Fitting a minibinder to a SiaB family kinase

This site on a bacterial SiaB family protein kinase mixes oily side chains with charged ones, mostly along helices. A binder has to cover the oily surface without stranding charges away from water. Every effect below comes from assessing the interface of a computer-predicted structure, and none is measured.

The target: MISKNADLFALQQTLSQLDVMLCFNGSLTRTIIEELGLAIRKHLEEEAAEKSVVFDVFSIYIEQVQNIRHYAQRFAETAPEEFPRLNNAIIVIKQNGERYTVSSGNLVMHDDVAALAAHIDHIKSLDEKELRRFYKETLKKPRDLIVNGNGGAGLGLISMARLVKEPLYYSMQPIDDTHTFFTLAATL

The starting binder, 63 residues long: RKIILVLDGDFSKEDLELYFRLIYRFFSKFGNEKVLKKLKKVYKKVLEEGIHNYRVIFVFEED

Predicted complex (target, then binder):
């Protein structure tokens, strides 16, 4: 009972202490993705964010929700009972001074963790010139040959890596026998 | 400065429509008629061709 309705004050304090300006937790329906994206724009404009920051936050948001939906959709036919859990996400935008961090969290299957982590680690290992080259090379490849964990979203992670001011952060937290909670954070 | 938006992957028709609509509505706030016209042209072409695996890269120039 306590965990059901308790402690919205503690939640608000935690969000404030973490510099969270916006948090969404729930199903990434088409309507939510659309309206949340526009709400993020409006909120940043009300905070007098520079136009380039508004575009960069929006770009990262789009890539993160694409990754989550593409991943969940891999299971829509073969394991339809998994789709609602996999399409559920937390989206967090933080502001600390002039730095913005756009983060997402979603469930992934244990079997996909190693490949996803290796892909992100590879991108993180690249410097600015290497990222530009890798982006251009990925553009030239047939889409059915692009290696990724989210159904061809290789350009998205590279695009995020080219925007951020520090390496992409990710974490993997196993939560049960088959699922891991995956987070990805991009700091502008 | 170039602003790059990427749609990359295998999309359902409904998800593709969502992302184009969101991007259109996002840019409509800025009043850039050239960007909006280009978005409409690209979307119309994508629907007419019936391609499901898209890599659409929007490149916008900063004023």
């Amino acid at each position: 009972m306590i965990s059901k309705n308790a402690d919205l004050f503690a939640l608000q304090q935690t969000l404030s202490q973490l510099d969270v300006m916006l948090c969404f937790n729930g199903s990434l329906t088409r309507t939510i993705i659309e309206e949340l994206g526009l709400a993020i724009r409006k909120h940043l404009e009300e905070e007098a964010a520079e136009k380039s920051v508004v575009f960069d936050v929006f770009s990262i948001y789009i890539e993160q929700v694409q990754n989550i939906r593409h991943y969940a959709q891999r299971f829509a036919e073969t394991a339809p009972e998994e789709f609602p859990r996999l399409n559920n996400a937390i989206i967090v935008i933080k502001q600390n001074g002039e730095r913005y961090t756009v983060s997402s969290g979603n469930l992934v299957m244990h079997d996909d963790v190693a490949a996803l982590a290796a892909h992100i680690d590879h991108i993180k290992s690249l410097d600015e010139k290497e990222l530009r080259r890798f982006y251009k090379e990925t553009l030239k490849k047939p889409r059915d040959l692009i290696v990724n964990g989210n159904g061809g979203a290789g350009l998205g992670l590279i695009s995020m890596a080219r925007l951020v001011k520090e390496p992409l952060y990710y974490s993997m937290q196993p939560i049960d026998d088959t699922h891991t909670f995956f987070t990805l954070a991009a700091t502008l | 400065r170039k602003i790059i938006l990427v749609l990359d992957g295998d999309f359902s028709k409904e998800d593709l429509e969502l992302y184009f609509r969101l991007i259109y509505r996002f840019f409509s706030k800025f009043g850039n008629e050239k960007v909006l016209k280009k978005l409409k042209k690209v979307y119309k072409k994508v629907l007419e061709e019936g391609i499901h695996n898209y890599r659409v890269i929007f490149v916008f120039e900063e004023d």

Each trial mutates the incumbent, the best design so far, and its mutations stay only if it takes over. Mutated residues are the binder's, and the partners they touch are the target's.

Problem: What would you expect from R1M/F11L? Both sit in loops, R1 salt-bridging target D56 and F11 resting on H70.

Solution: Probably weaker binding. M1 packs on target F55, while L11 only grazes Q66. Losing the charge pair, the ring contact or both may be responsible.

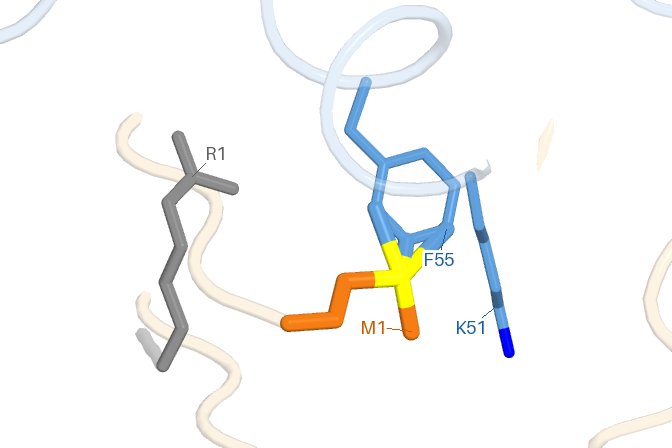
R1M near target K51 and F55, old binder overlaid on the new pose, with the old side chain gray, the new orange and the target blue. These views use one predicted model apiece and draw its polar contacts as dashes; a bond that most other predictions lack is treated as absent in the text.

Problem: L18Y/F26I, good idea or bad? In helix 1, L18 touches target R30, I33 and E34, and F26 touches R41, V54, F55 and F58.

Solution: Bad; predicted binding drops sharply. No reliable pose emerges, so contacts cannot explain why.

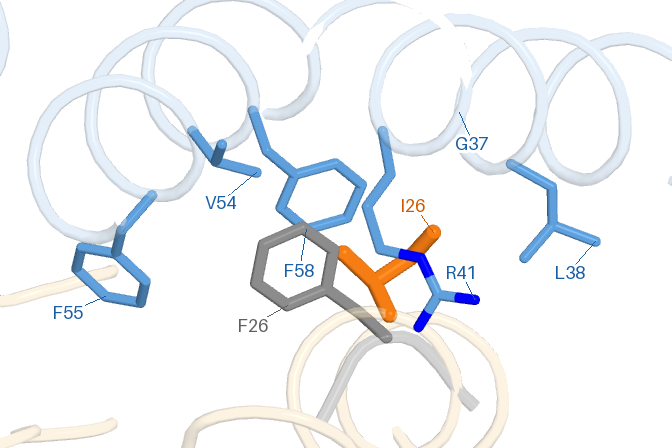
F26I with target R41, V54, F55 and F58.

Problem: Does I4E/L18M enhance, reduce or preserve affinity? I4, in strand 1, skims target S59 and Y135, while L18 lies against R30, I33 and E34.

Solution: It enhances predicted affinity and becomes the incumbent. E4 hydrogen-bonds to target Y135 and salt-bridges R162, while M18 keeps leucine's partners. A carboxylate plausibly suits that polar spot, though neither mutation is tested alone.

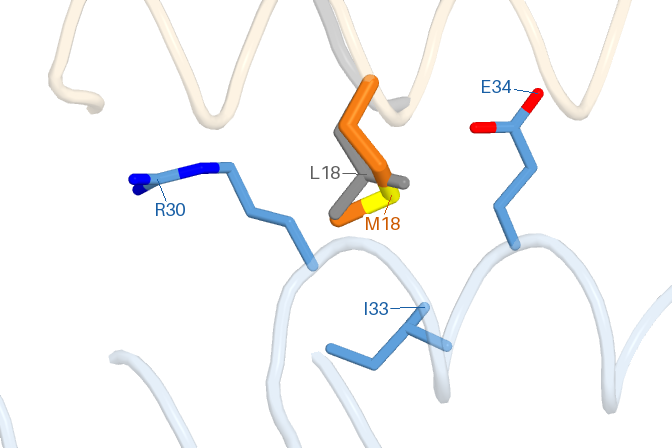
L18M with target R30, I33 and E34.

Problem: What might D10N/K29F do? D10's backbone, in strand 1, bonds to target H70. K29, in helix 1, lies against the similarly charged R41.

Solution: Probably nothing. Both contacts persist, suggesting that neither depends on the original charge.

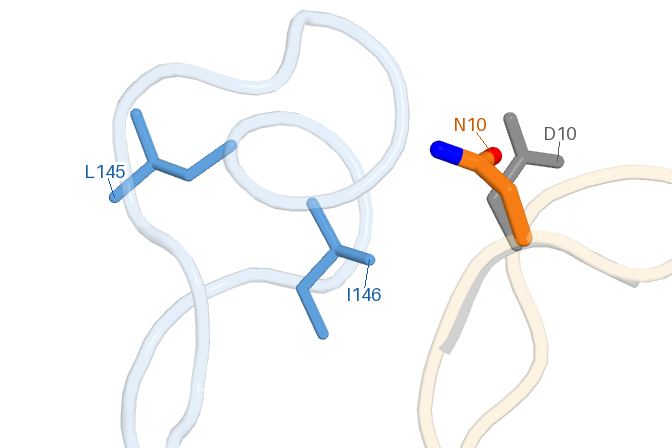
D10N with target L145 and I146.

Problem: Is V56I/E62L a good idea? Neither V56, in strand 2, nor E62, in a loop, steadily touches the target.

Solution: Yes, predicted affinity rises, giving a new incumbent. L62 packs on target K51, S52 and F55, likely extending the oily interface. I56 remains out of contact, although it could contribute indirectly.

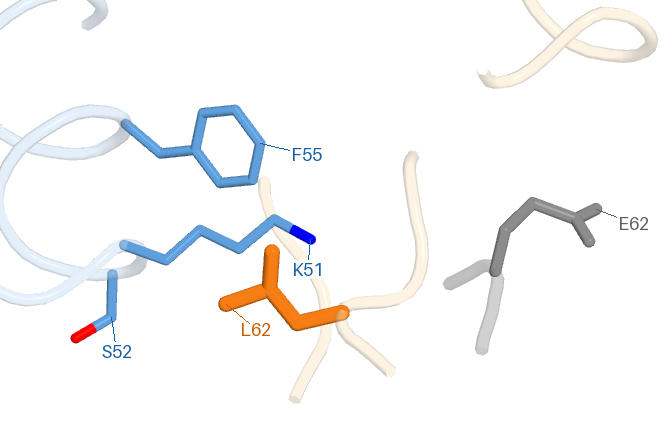
E62L with target K51, S52 and F55, old binder overlaid on the new pose.

Problem: How would you classify I3R/V6I? In strand 1, I3 touches target F55, while V6 touches L155 and bonds to Q66 through its backbone.

Solution: Neutral for predicted affinity. R3 adds a salt bridge to target D56 and I6 reaches Y135. However, binder R1 loses D56 and binder F30 loses F55, so the changes may cancel.

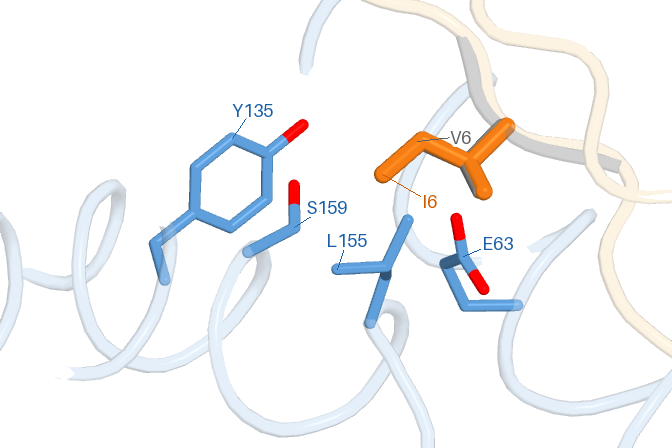
V6I with target E63, Y135, L155 and S159.

Problem: What would you expect from L7F/D10N? In strand 1, L7 grazes target I62 and Q66, and D10 now only brushes H70, Q73 and R143.

Solution: Probably weaker binding. F7 packs on target I62 and Q66, and N10's backbone bonds to H70, but binder D8 loses its hydrogen bonds to Q66 and L155. Since D10N was tolerated earlier, the ring may be displacing the strand.

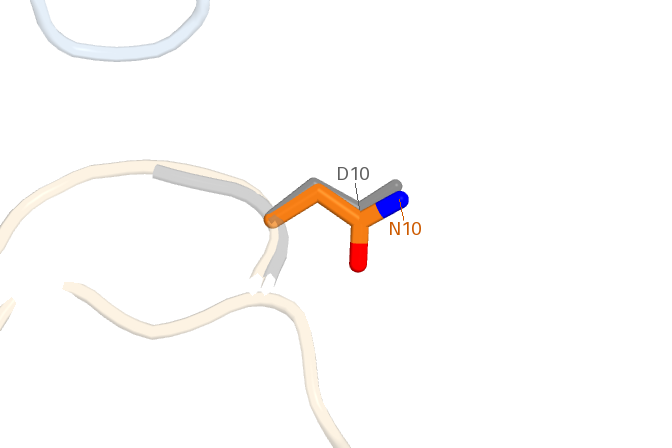
D10N, with no target residue near enough to draw.

Problem: D8F/I57W, good or bad? D8, in strand 1, salt-bridges target R143 and bonds to Q66 and L155. I57, in strand 2, touches L139.

Solution: Bad; modelled binding drops. F8 adds a backbone bond to target H70, and W57 bonds to Y135. These may not repay the loss of aspartate's salt bridge and its bond to L155's backbone.

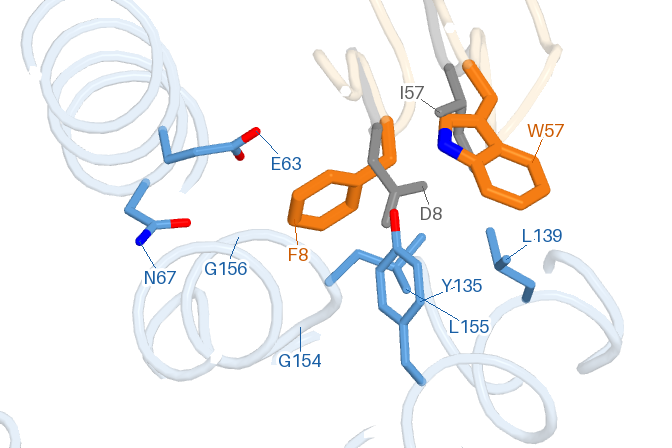
D8F/I57W with target residues including Y135, L139 and L155.

Problem: Is L7Y/K29Q enhancing, reducing or neutral? L7 skims target I62 and Q66, and K29 rests on R41.

Solution: It greatly reduces predicted affinity. Q29 hydrogen-bonds to target R41, but Y7 hardly touches Q66, and binder E4, V6 and D8 lose backbone bonds to S59 and Q66. Again, a ring at position 7 seems to unseat the strand.

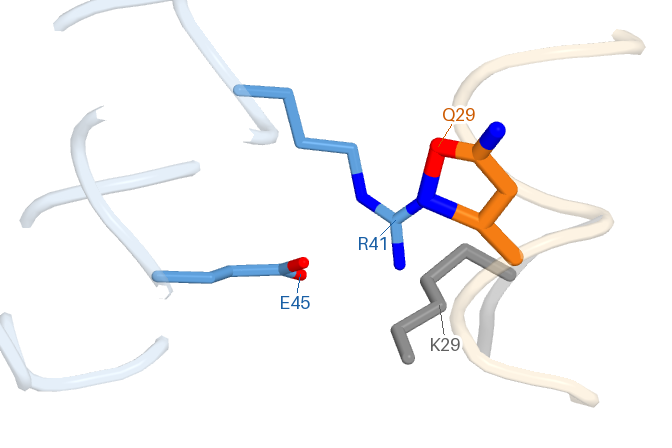
K29Q with target R41 and E45.

Problem: What might I3Y/F11L do? I3 contacts target F55, and F11 contacts H70.

Solution: Probably weaken binding. Y3 adds target S52 and L11 retains H70, but binder D8 lets go of L155. Both trials with F11L fare worse, hinting that the ring matters, without isolating it.

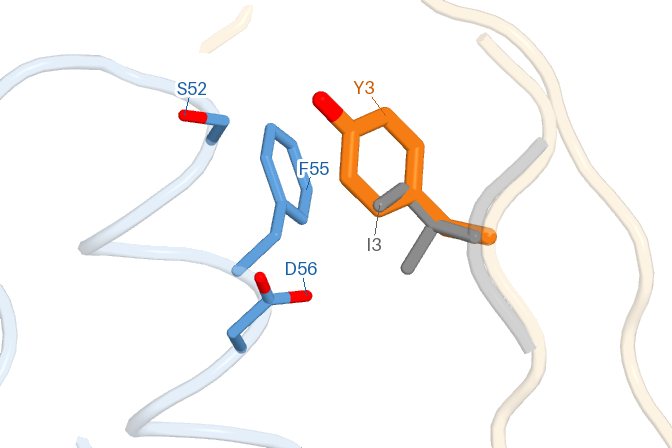
I3Y with target S52, F55 and D56.

Problem: Is L5I/I23Y a good idea? L5, in strand 1, packs on target F58 and S59. I23, in helix 1, just reaches F58.

Solution: No, predicted binding falls. Y23 packs on target F58 and I62, but I5 loses steady contact and binder E4 loses its backbone bond to S59. Isoleucine's branch near the backbone may fit poorly here.

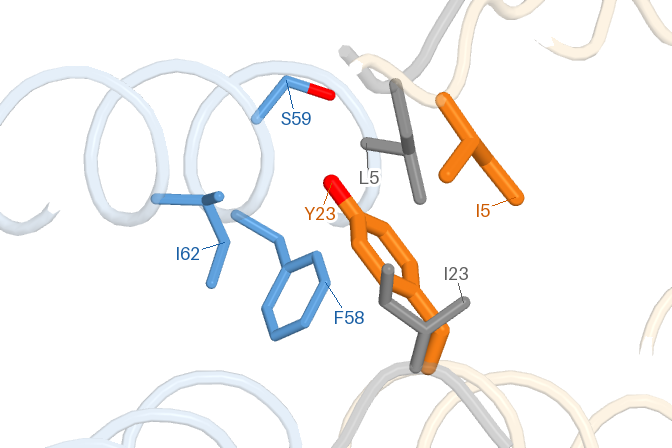
L5I/I23Y with target F58, S59 and I62.

Problem: How would you classify V46L/Y54V? V46, in helix 2, and Y54, in strand 2, have no steady target contacts.

Solution: Enhancing, by prediction, and it becomes the incumbent. L46 stays out of contact, V54 brushes target R143, and binder G9 gains a backbone bond to R143. These contacts explain little; the binder's own packing may have shifted.

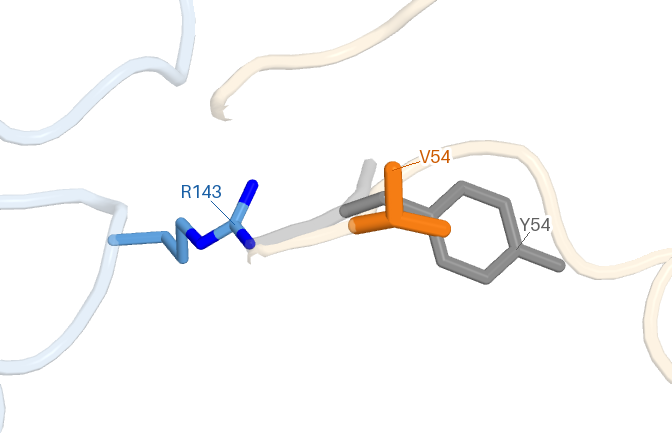
Y54V with target R143.

Problem: What would I3R/V6I do to this incumbent? I3 still touches target F55, and V6 holds Q66 and L155.

Solution: Probably nothing. R3 pairs with target D56 and I6 reaches Y135, but binder E4 loses its bridge to R162, among other losses. It looks like another even trade.

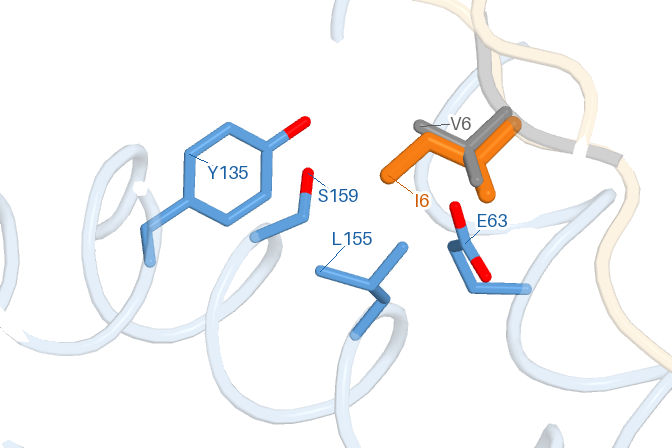
V6I with target E63, Y135, L155 and S159.

Problem: G9D/V54Q, good or bad? G9's backbone, in strand 1, bonds to target R143, which binder V54 brushes.

Solution: Bad; computed binding weakens. D9 salt-bridges target R143 and bonds to H70, while Q54 makes no steady contact. Binder F11 loses H70 and binder N53 loses its bond to R143, suggesting that the aspartate crowds out existing partners.

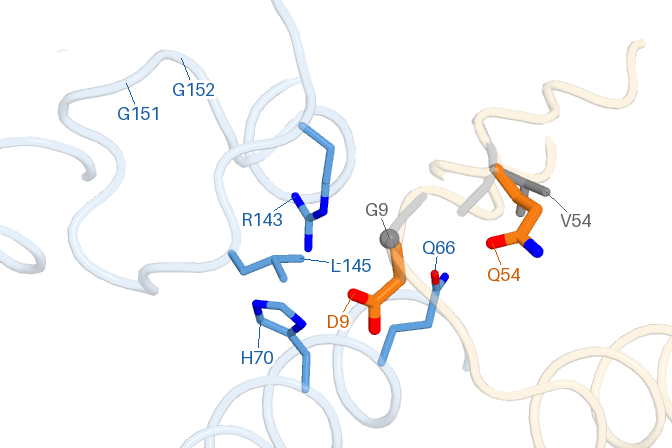
G9D/V54Q with target residues including Q66, H70 and R143.

Problem: Is I3R/K29E enhancing, reducing or neutral? I3 lies on target F55, and K29 on R41.

Solution: Neutral, as modelled. R3 bridges to target D56 and E29 to R41. But E29 also nears the negative E45, and binder F30 loses F55, which may offset the gains.

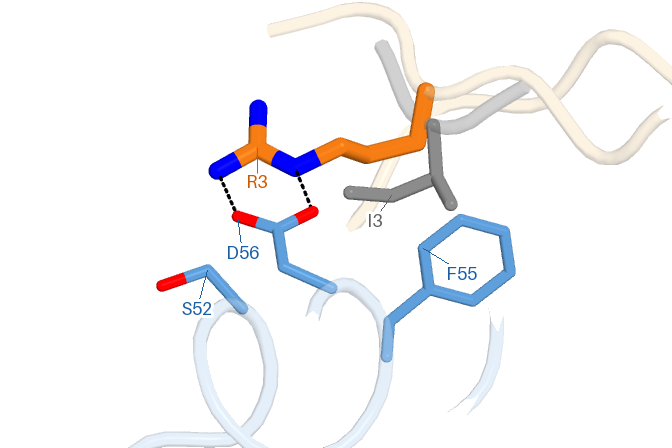
I3R with target S52, F55 and D56.

Problem: What would you expect from M18G/F26A? M18 covers target R30, I33 and E34, and F26 covers R41, V54, F55 and F58.

Solution: Probably weaker binding. G18 only skims target R30 and E34, while A26 keeps just F58 and a backbone bond to R41. Less oily surface is likely buried, and glycine may also loosen the helix.

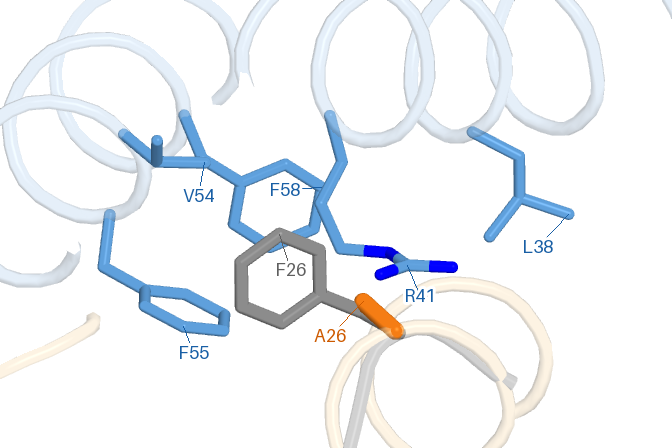
F26A with target L38, R41, V54, F55 and F58.

Problem: Is V6I/V42T a good idea? V6 holds target Q66 and L155, while V42, in helix 2, has no steady partner.

Solution: Neither good nor bad; predicted binding holds steady. T42 stays out of contact. I6 reaches target Y135 as binder E4 loses R162, perhaps a wash.

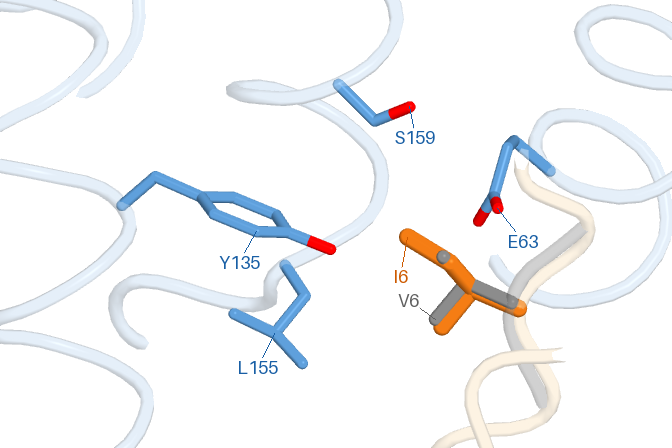
V6I with target E63, Y135, L155 and S159.

Problem: How would you classify D15W/L22V? In helix 1, D15 salt-bridges target R30 and R69 and bonds to Q73. L22 nestles among I33, E34, G37, L38, F58 and I62.

Solution: Strongly reducing for predicted affinity. W15 packs on target I33, V65, Q66 and R69 but cannot replace the charge pairs, while V22 retains only E34 and F58. Both losses probably hurt.

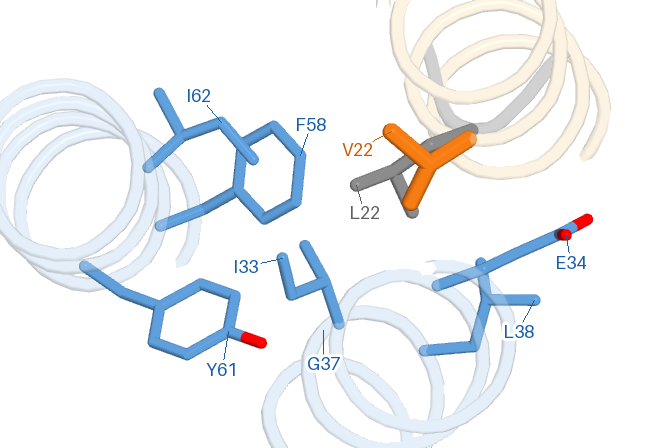
L22V with target residues including I33, L38, F58 and I62.

The best design carries I4E/L18M/V46L/Y54V/V56I/E62L. It has a confidently modelled interface and is predicted to bind far better than the start.

Its sequence: RKIELVLDGDFSKEDLEMYFRLIYRFFSKFGNEKVLKKLKKVYKKLLEEGIHNVRIIFVFELD

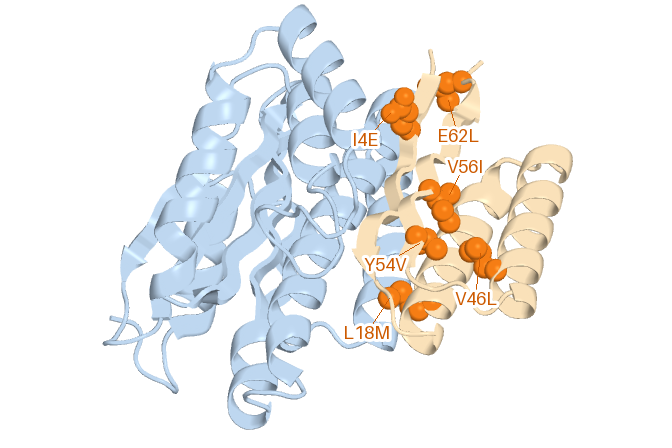
The final complex, target pale blue and binder pale orange, with mutated side chains as orange spheres.

What does this target want? The predictions favor oily binder side chains along its helices: methionine or leucine at 18, leucine at 5 and 22, and phenylalanine at 26, with F27, F30 and L62 around target F55. They favor acids facing its arginines: binder E4 at R162, D8 at R143, and D15 between R30 and R69. Binder strand 1 should keep its backbone bonds to target S59, Q66 and R143, with G9 small and F11 resting on H70.

Because mutations come in pairs, individual blame remains uncertain. Still, the predictions argue against rings at binder positions 7, 8 and 15, and against shrinking 18, 22 or 26. Extra salt bridges from binder positions 3, 9 and 29 bring no predicted gain in these trials, where existing contacts slip as the new ones form.